# Mutating an antibody Fv against a MarR family regulator

The binder covers a patch of strands on a *Sphaerisporangium* MarR family transcriptional regulator, along with the adjoining loops, part of a helix and the N-terminal tail. This surface mixes hydrophobic side chains, exposed backbone and several arginines.

Target: MTGPPPLPHAVLRLIEIQVAMLERRYPGWEITRLMTREGVPGGWLARRRTAVTHSQRVAGVLRDLVRDDAVDLVVALEVQGEIERAMGCVPRQAGRGDGP

Starting Fv: VH: EVQLQQSGAELVKPGASVKLSCTSSGFTDYNYYLQWVKQRPEEGLEWIGRILNYGTSIKYDPKFQGKATITVDTSSNTAYLQLNSLTSEDTALYYCTRDDLLNPNTFAYWGQGTLVTVSA VL: DIQMTQSPASLSASVGETVTITCRASGNVDDSLSWFQQKQGKSPQLLVYSASTLADGVPSRFSGSGSGTQYSLKINSLQPEDFGTYYCQHSSYYPFTFGGGTKLEIK

Predicted structure:
Amino acid sequence: MTGPPPLPHAVLRLIEIQVAMLERRYPGWEITRLMTREGVPGGWLARRRTAVTHSQRVAGVLRDLVRDDAVDLVVALEVQGEIERAMGCVPRQAGRGDGP
Amino acid sequence: EVQLQQSGAELVKPGASVKLSCTSSGFTDYNYYLQWVKQRPEEGLEWIGRILNYGTSIKYDPKFQGKATITVDTSSNTAYLQLNSLTSEDTALYYCTRDDLLNPNTFAYWGQGTLVTVSA
Amino acid sequence: DIQMTQSPASLSASVGETVTITCRASGNVDDSLSWFQQKQGKSPQLLVYSASTLADGVPSRFSGSGSGTQYSLKINSLQPEDFGTYYCQHSSYYPFTFGGGTKLEIK
Repeated sequence: MTGPPPLPHAVLRLIEIQVAMLERRYPGWEITRLMTREGVPGGWLARRRTAVTHSQRVAGVLRDLVRDDAVDLVVALEVQGEIERAMGCVPRQAGRGDGP
Repeated sequence: EVQLQQSGAELVKPGASVKLSCTSSGFTDYNYYLQWVKQRPEEGLEWIGRILNYGTSIKYDPKFQGKATITVDTSSNTAYLQLNSLTSEDTALYYCTRDDLLNPNTFAYWGQGTLVTVSA
Repeated sequence: DIQMTQSPASLSASVGETVTITCRASGNVDDSLSWFQQKQGKSPQLLVYSASTLADGVPSRFSGSGSGTQYSLKINSLQPEDFGTYYCQHSSYYPFTFGGGTKLEIK
């Protein structure tokens, strides 16, 4: 079998702790630790737990964020929060009550 | 080329447990889920759950909580589905399938299916 | 949980006809919707993902469309090999659920 080498238990535990901490801080997102081509931890995926509407996508709301490290991921998550808050301040010109 | 090879058919008695396997080969990266899908005769497809291939991030459909346990052995690249407290409702064909985190078109990879028959 | 309501449950059509199968989600699935074909005795095969993107090797007579909660699979100029059962599935958020299926039979 040519699968990735098993991760040490200590590494798996660290991954679980880091994911839990990020998901606690960003509860609307599912956080996944990615693996490199060498089969070791490298990179992060954050995926929203709910669908993103078309109007939200036009405004810059993203379903997925992929970053090389946790700091860059946190910055991206904070930017997404700012975009969502700014959307609440911009009224639509027409089509009030149209769904996403 | 990615291939998913499943274990052979099972004939088991009610109340017993069974453990099915699915071995993945030919993959190009490690960022994928192995998923399990149930199909009863003349019924549709039911998603059971999935596990990240290195053994974390397990999710189940709530209706399979307690019935199904999904695990993986990363050294052999094999996912397992354990079904507990078998009843006639568990008689079904069970598929494994692969869902890549970063490339969704790989949902084209399905195992051949494993038939589980629960018979008194 | 998102329920997927697929219609019709069965459909009879002749070779050469065009058919449309619909799938309605009980909530927005954000184009995270796939279509599968299953022929008798075979594993499901992916036809369309991301609502409208054809999987590799799928003939262009298949097309997917829709957004939000309403999705369709269209099969132009049916061929004998197109008969079987079709399923939609959302993968927007857990649990991922399938539609009830549409059995496409030769008339």

H: and L: mark the binder's heavy and light chains, each numbered sequentially, and unprefixed residues belong to the target. All structures and effects on binding are computed, and none has been tested experimentally. Each round is compared with the parent sequence, the best design up to that point.

## Round 1: H:Y30→F and L:F96→A

H:Y30 in CDR-H1 rests against G3, P4, R37 and G39, while L:F96 in CDR-L3 has no persistent target contact. The variant ranks about level with the parent sequence, which stays. Phenylalanine keeps the same partners and alanine adds none, suggesting that the H:Y30 hydroxyl contributes little here.

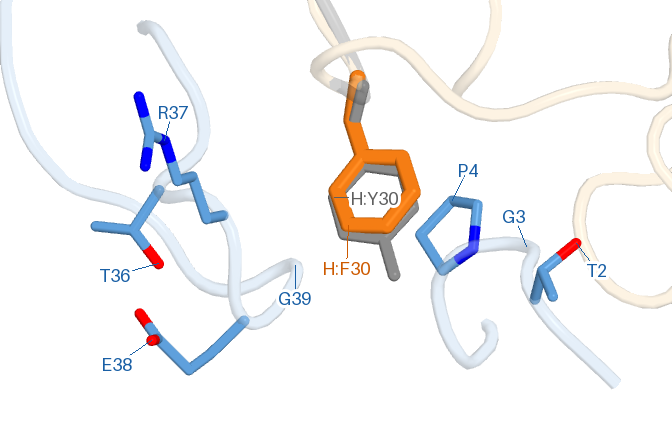
H:Y30→F beside G3, P4, R37 and G39, with the old side chain gray, the new one orange and target residues blue. Dashes in these pictures mark polar contacts in a single prediction; the text counts only contacts that most of the models share.

## Round 2: H:F27→W and L:S32→F

H:F27 in CDR-H1 lies against G3, and L:S32 in CDR-L1 grazes R63. The pair scores far below the parent sequence. No reliable pose emerges, so contacts cannot show which larger side chain is responsible.

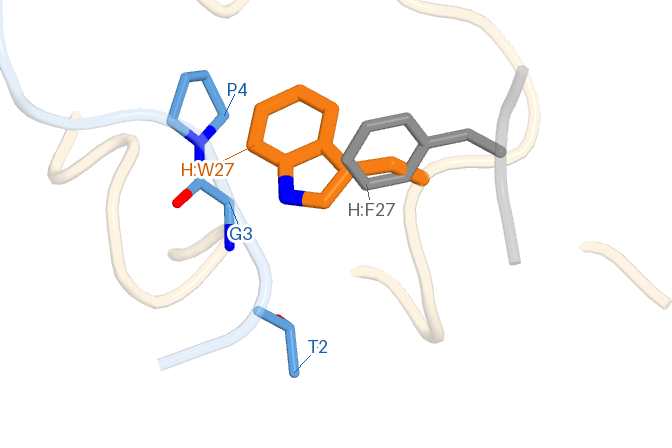
H:F27→W near T2, G3 and P4.

## Round 3: H:F27→W and L:N28→I

The same mutation beside G3 now accompanies one at L:N28, which contacts A51 from CDR-L1. This design ranks lower. Tryptophan reaches G3 and P4, but isoleucine only brushes A51, and L:D30 loses its A51 contact and its hydrogen bond to the V52 backbone. A loosened CDR-L1 may explain the drop.

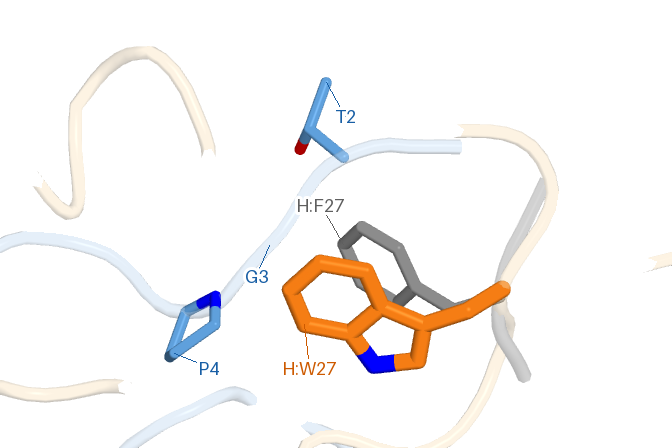
H:F27→W with the tail residues T2, G3 and P4.

## Round 4: L:S32→W and L:Y93→S

L:S32 hardly reaches R63, whereas L:Y93 in CDR-L3 leans on R49 and T50. The variant scores above the parent sequence and replaces it. Tryptophan lies against R47 and R63, while serine just skims R49. A broad indole suits arginine's flat, charged end, which plausibly outweighs the lost tyrosine contacts, though neither mutation is tested alone.

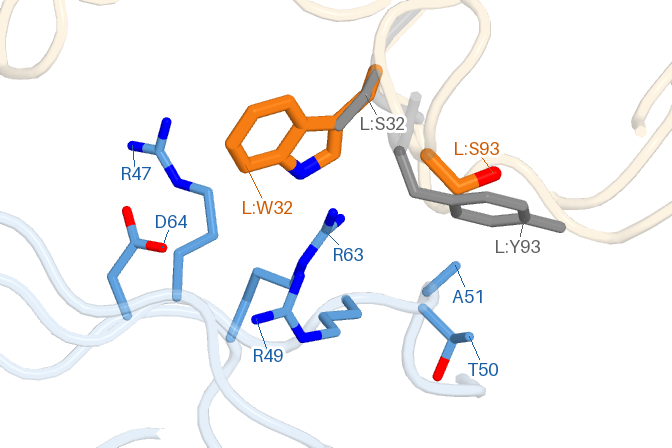
L:Y93→S and L:S32→W among R47, R49, T50 and R63.

## Round 5: H:F27→W and H:Y54→G

In the new parent sequence, H:F27 grazes M1, and H:Y54 in CDR-H2 contacts M35 and hydrogen-bonds to the R33 backbone. The result ranks far lower, with no dependable pose. Glycine removes both ring and hydroxyl, a likely cost, although the tryptophan may contribute.

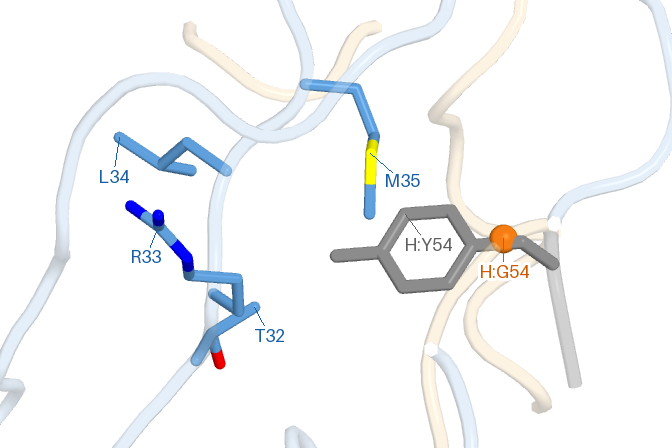
H:Y54→G near R33 and M35, with the variant laid onto the parent sequence's pose.

## Round 6: H:L52→I and H:T106→Y

H:L52 in CDR-H2 sits against T32, and H:T106 in CDR-H3 makes no lasting target contact. The pair ranks higher, and both mutations are carried forward. Isoleucine only grazes T32 and tyrosine finds no steady partner, but H:Y54 gains I15 and H:T56 gains L12. The benefit may be indirect, with CDR-H2 settling against the helix.

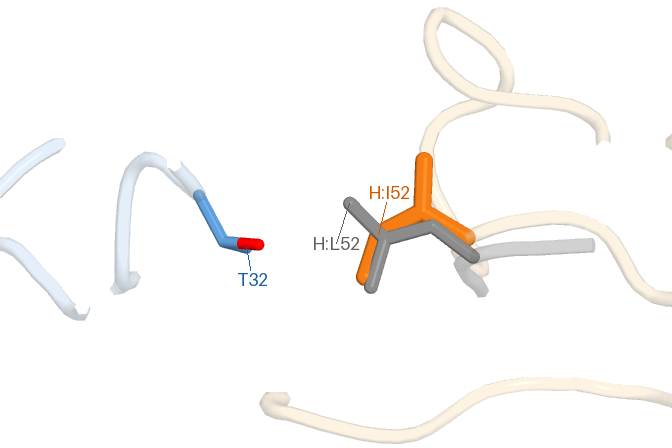
H:L52→I next to T32.

## Round 7: H:L101→I and L:S92→D

H:L101 in CDR-H3 contacts T32 and L45, while L:S92 in CDR-L3 hydrogen-bonds to R63 through its backbone. Scoring above the parent sequence, this variant takes its place. Isoleucine keeps T32, gives up L45 and makes a backbone hydrogen bond to R47. Aspartate retains the bond to R63, touches A51 and forms a salt bridge with R63, as L:D30 now does too. Charge pairing is a likely reason, though the mutations are not separated.

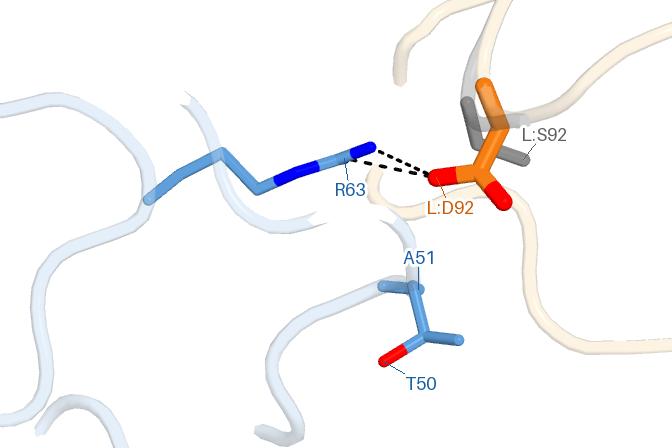
L:S92→D beside T50, A51 and R63.

## Round 8: H:Y54→L and L:D30→V

H:Y54 now contacts L7, L12, I15 and M35 and bonds to the R33 backbone. L:D30 touches A51 and V52, bonds to the V52 backbone and pairs with R57 and R63. The variant scores far below the parent sequence, and its pose shifts. Leucine reaches only R33 and M35, valine touches A51 and R92, and CDR-H1 loses contacts with the tail. Neither new side chain can make the old polar bonds, which probably helped hold the Fv in place.

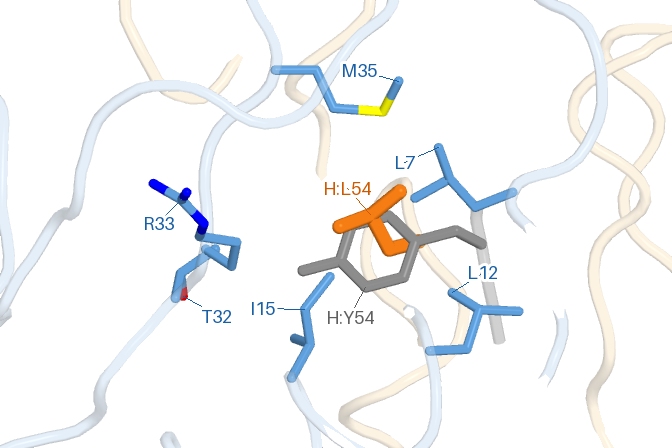
H:Y54→L among L7, L12, I15, R33 and M35.

## Round 9: H:G26→S and H:R50→Y

H:G26 in CDR-H1 brushes M1, and H:R50 in CDR-H2 forms a salt bridge with E30. Together the mutations rank far lower. Serine has no stable contact, tyrosine scarcely meets E30, and the pose moves, separating H:Y54 from L12. Losing the charge opposite E30 is a plausible cause.

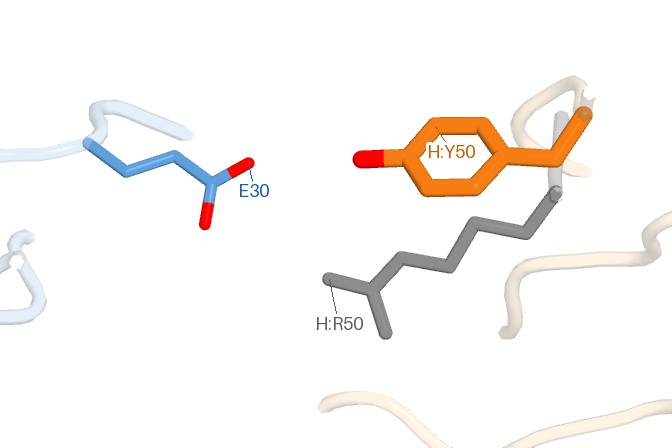
H:R50→Y opposite E30.

## Round 10: H:N31→Y and H:T56→Y

H:N31 in CDR-H1 contacts L34 and M35 and hydrogen-bonds to the M35 backbone, while H:T56 in CDR-H2 meets L12 and E16. This design scores far below the parent sequence and yields no trustworthy pose. The rings may be too large where small polar residues sit close to the target.

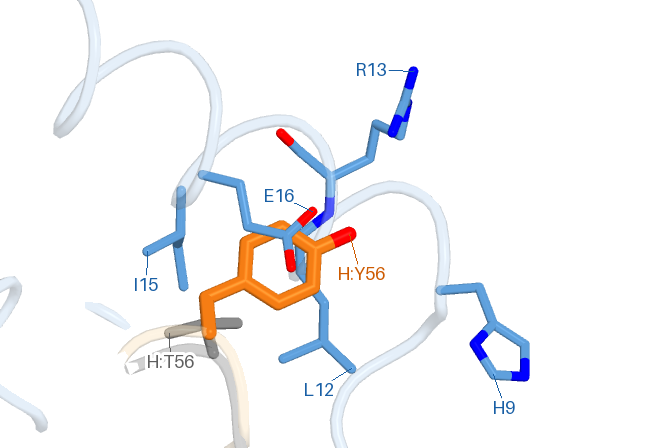
H:T56→Y near L12 and E16, with the variant overlaid on the parent sequence's pose.

## Round 11: L:N28→D and L:Y94→V

L:N28 touches A51, and L:Y94 in CDR-L3 both leans on and hydrogen-bonds to E30. The pair ranks far lower. Aspartate keeps A51, but valine has no steady partner, L:D30 loses packing against V52, and L:D92 leaves A51. A new salt bridge from H:K59 to E30 apparently cannot make up for the weakened light-chain contacts.

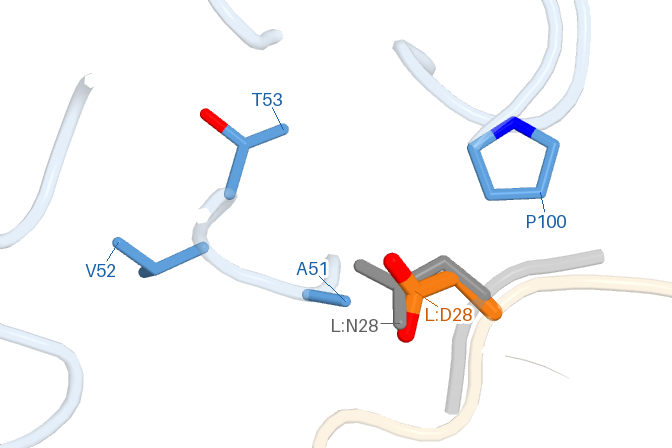
L:N28→D beside A51, V52 and T53.

## Round 12: H:N53→Q and H:L102→M

H:N53 in CDR-H2 skims P4, and H:L102 in CDR-H3 rests on L34. These conservative mutations score far below the parent sequence. Both residues keep their partners, so their own contacts do not explain the result. The tail does sit differently: H:F27 loses T2 and G3, and H:Y30 trades G3 for P5 and L7.

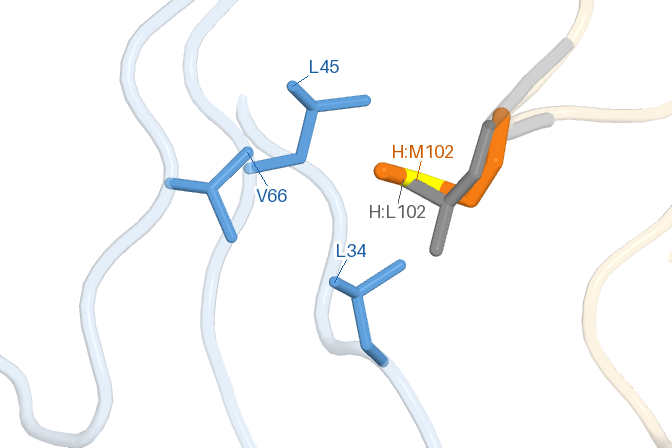
H:L102→M near L34, L45 and V66.

## Round 13: H:N31→K and H:Y54→L

H:N31 and H:Y54 both contact M35, and they bond to the backbone of M35 and R33 respectively. The variant ranks far lower, without a credible pose. Leucine cannot replace the hydroxyl and lysine is longer than asparagine, so both links to the strand may be lost.

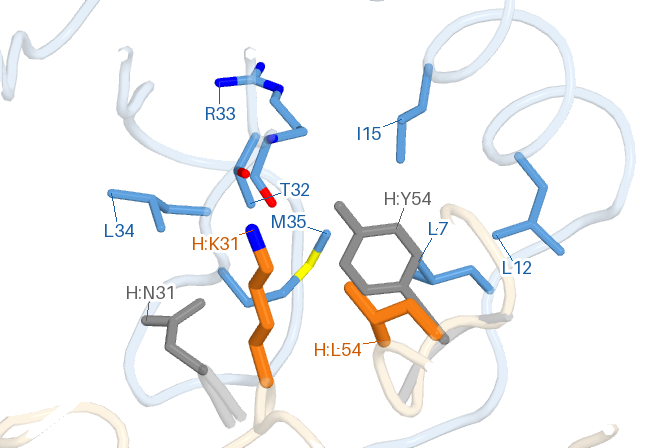
H:Y54→L and H:N31→K around R33, L34 and M35, with the variant placed on the parent sequence's pose.

## Round 14: H:Y30→R and H:Y54→K

H:Y30 now bonds to the T2 backbone and contacts G3, P4 and R37 through G39, while H:Y54 covers L7, L12, I15 and M35. The design scores far below the parent sequence, and its pose is uncertain. Flexible positive side chains probably substitute poorly for rings, particularly beside R37 and the hydrophobic patch.

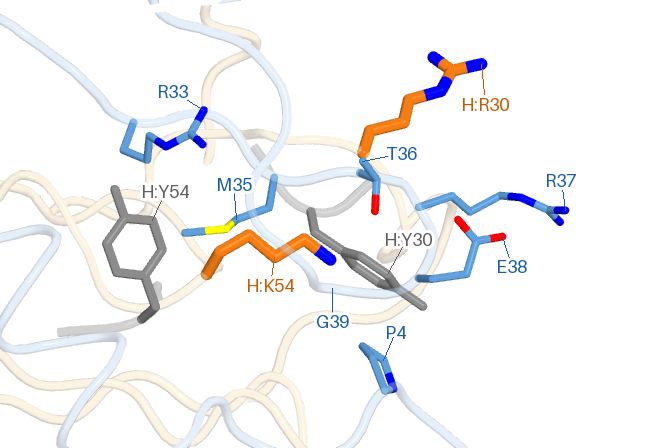
H:Y30→R and H:Y54→K near P4, R33, M35 and R37.

## Round 15: H:F27→Y and L:D30→M

H:F27 lies along T2, G3 and P4, and L:D30 links the V52 backbone, R57 and R63. This combination ranks far lower. Tyrosine has no sustained contact, and methionine touches A51, V52 and T53 without polar bonds. L:W32 also loses R47. As with valine in round 8, removing the acid probably matters, though the lost tail contacts may too.

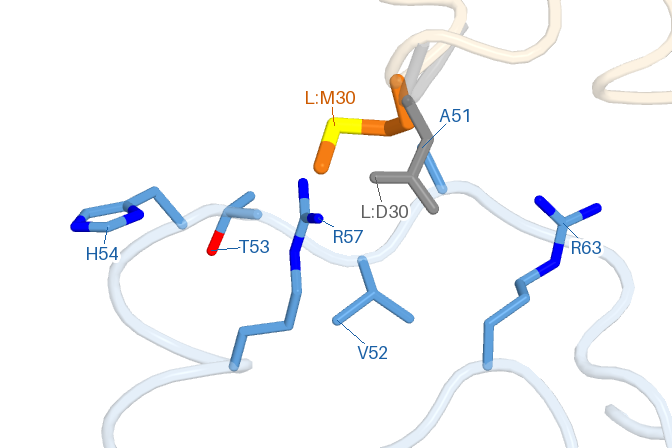
L:D30→M among A51, V52, T53, R57 and R63.

## Round 16: H:G26→F and H:Y30→R

H:G26 just reaches M1, while H:Y30 spans the tail and the R37 loop. The variant scores far below the parent sequence. Phenylalanine finds no steady partner, and arginine keeps only P4 and R37, bonding to the latter's backbone. H:F27 loses T2 and G3, and H:N31 no longer packs against M35. Losing either the ring or glycine's flexibility could unsettle CDR-H1.

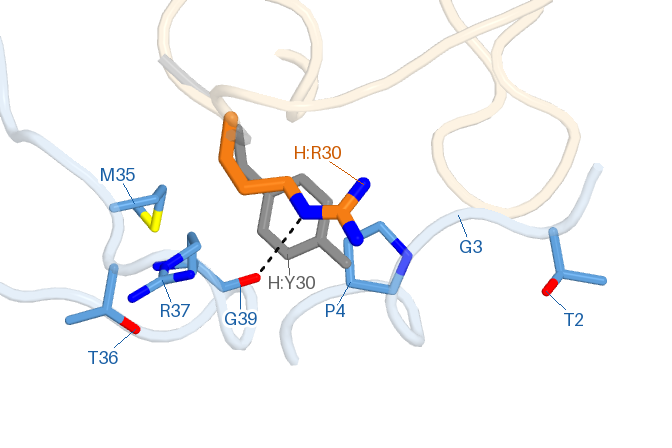
H:Y30→R beside G3, P4, R37 and G39.

## Round 17: H:N31→F and H:Y54→E

H:N31 meets L34 and M35, and H:Y54 joins the hydrophobic patch to the R33 backbone. The pair ranks far lower and gives no reliable pose. Phenylalanine cannot make asparagine's hydrogen bond, and glutamate would put a charge among hydrophobic residues, so either may be responsible.

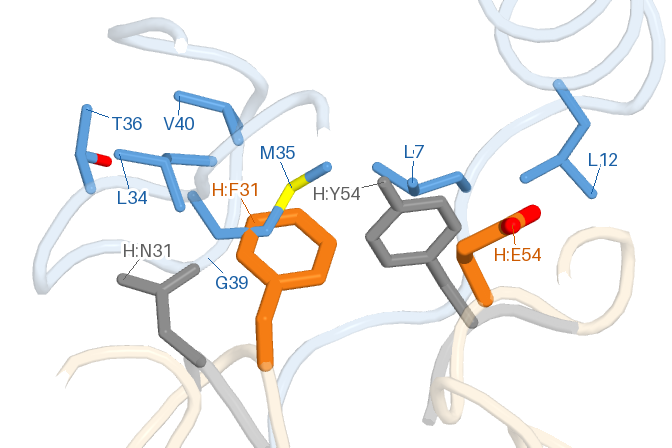
H:Y54→E and H:N31→F near L7, L12, L34 and M35, with the variant superposed on the parent sequence's pose.

## The final design

The best design comes from round 7 and carries H:L52→I, H:L101→I, H:T106→Y, L:S32→W, L:S92→D and L:Y93→S. It ranks far higher than the starting Fv, and its interface is predicted with confidence.

Final Fv: VH: EVQLQQSGAELVKPGASVKLSCTSSGFTDYNYYLQWVKQRPEEGLEWIGRIINYGTSIKYDPKFQGKATITVDTSSNTAYLQLNSLTSEDTALYYCTRDDILNPNYFAYWGQGTLVTVSA VL: DIQMTQSPASLSASVGETVTITCRASGNVDDWLSWFQQKQGKSPQLLVYSASTLADGVPSRFSGSGSGTQYSLKINSLQPEDFGTYYCQHSDSYPFTFGGGTKLEIK

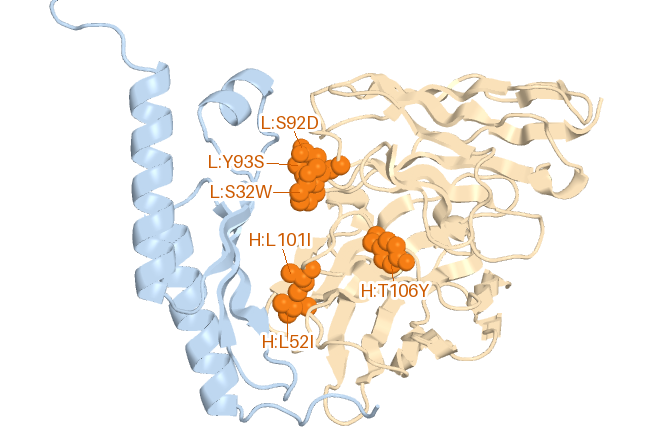
The final complex, with the target pale blue, the binder pale orange and side chains that differ from the start as orange spheres.

## What this target wants

Because mutations come in pairs, preferences at single positions are inferences. On the light-chain side, the predictions favor acids at L:30 and L:92 facing R63, with L:30 also reaching R57, and tryptophan at L:32 against R47 and R63. The target's E30 is best met by H:R50 and L:Y94.

On the heavy-chain side, they favor tyrosine at H:54, covering L7, L12, I15 and M35 while bonding to the R33 backbone, and asparagine at H:31 for the M35 backbone. The tail suits phenylalanine at H:27 and an aromatic ring at H:30, while aliphatic H:I101 and H:L102 cover T32 and L34.

The predictions argue against hydrophobic replacements for L:D30, charged residues at H:30 or H:54, and extra bulk at H:26, H:27, H:31 or H:56. Every variant that gives up H:N31 or H:Y54, the side chains that hydrogen-bond to the strand's backbone, ranks far lower.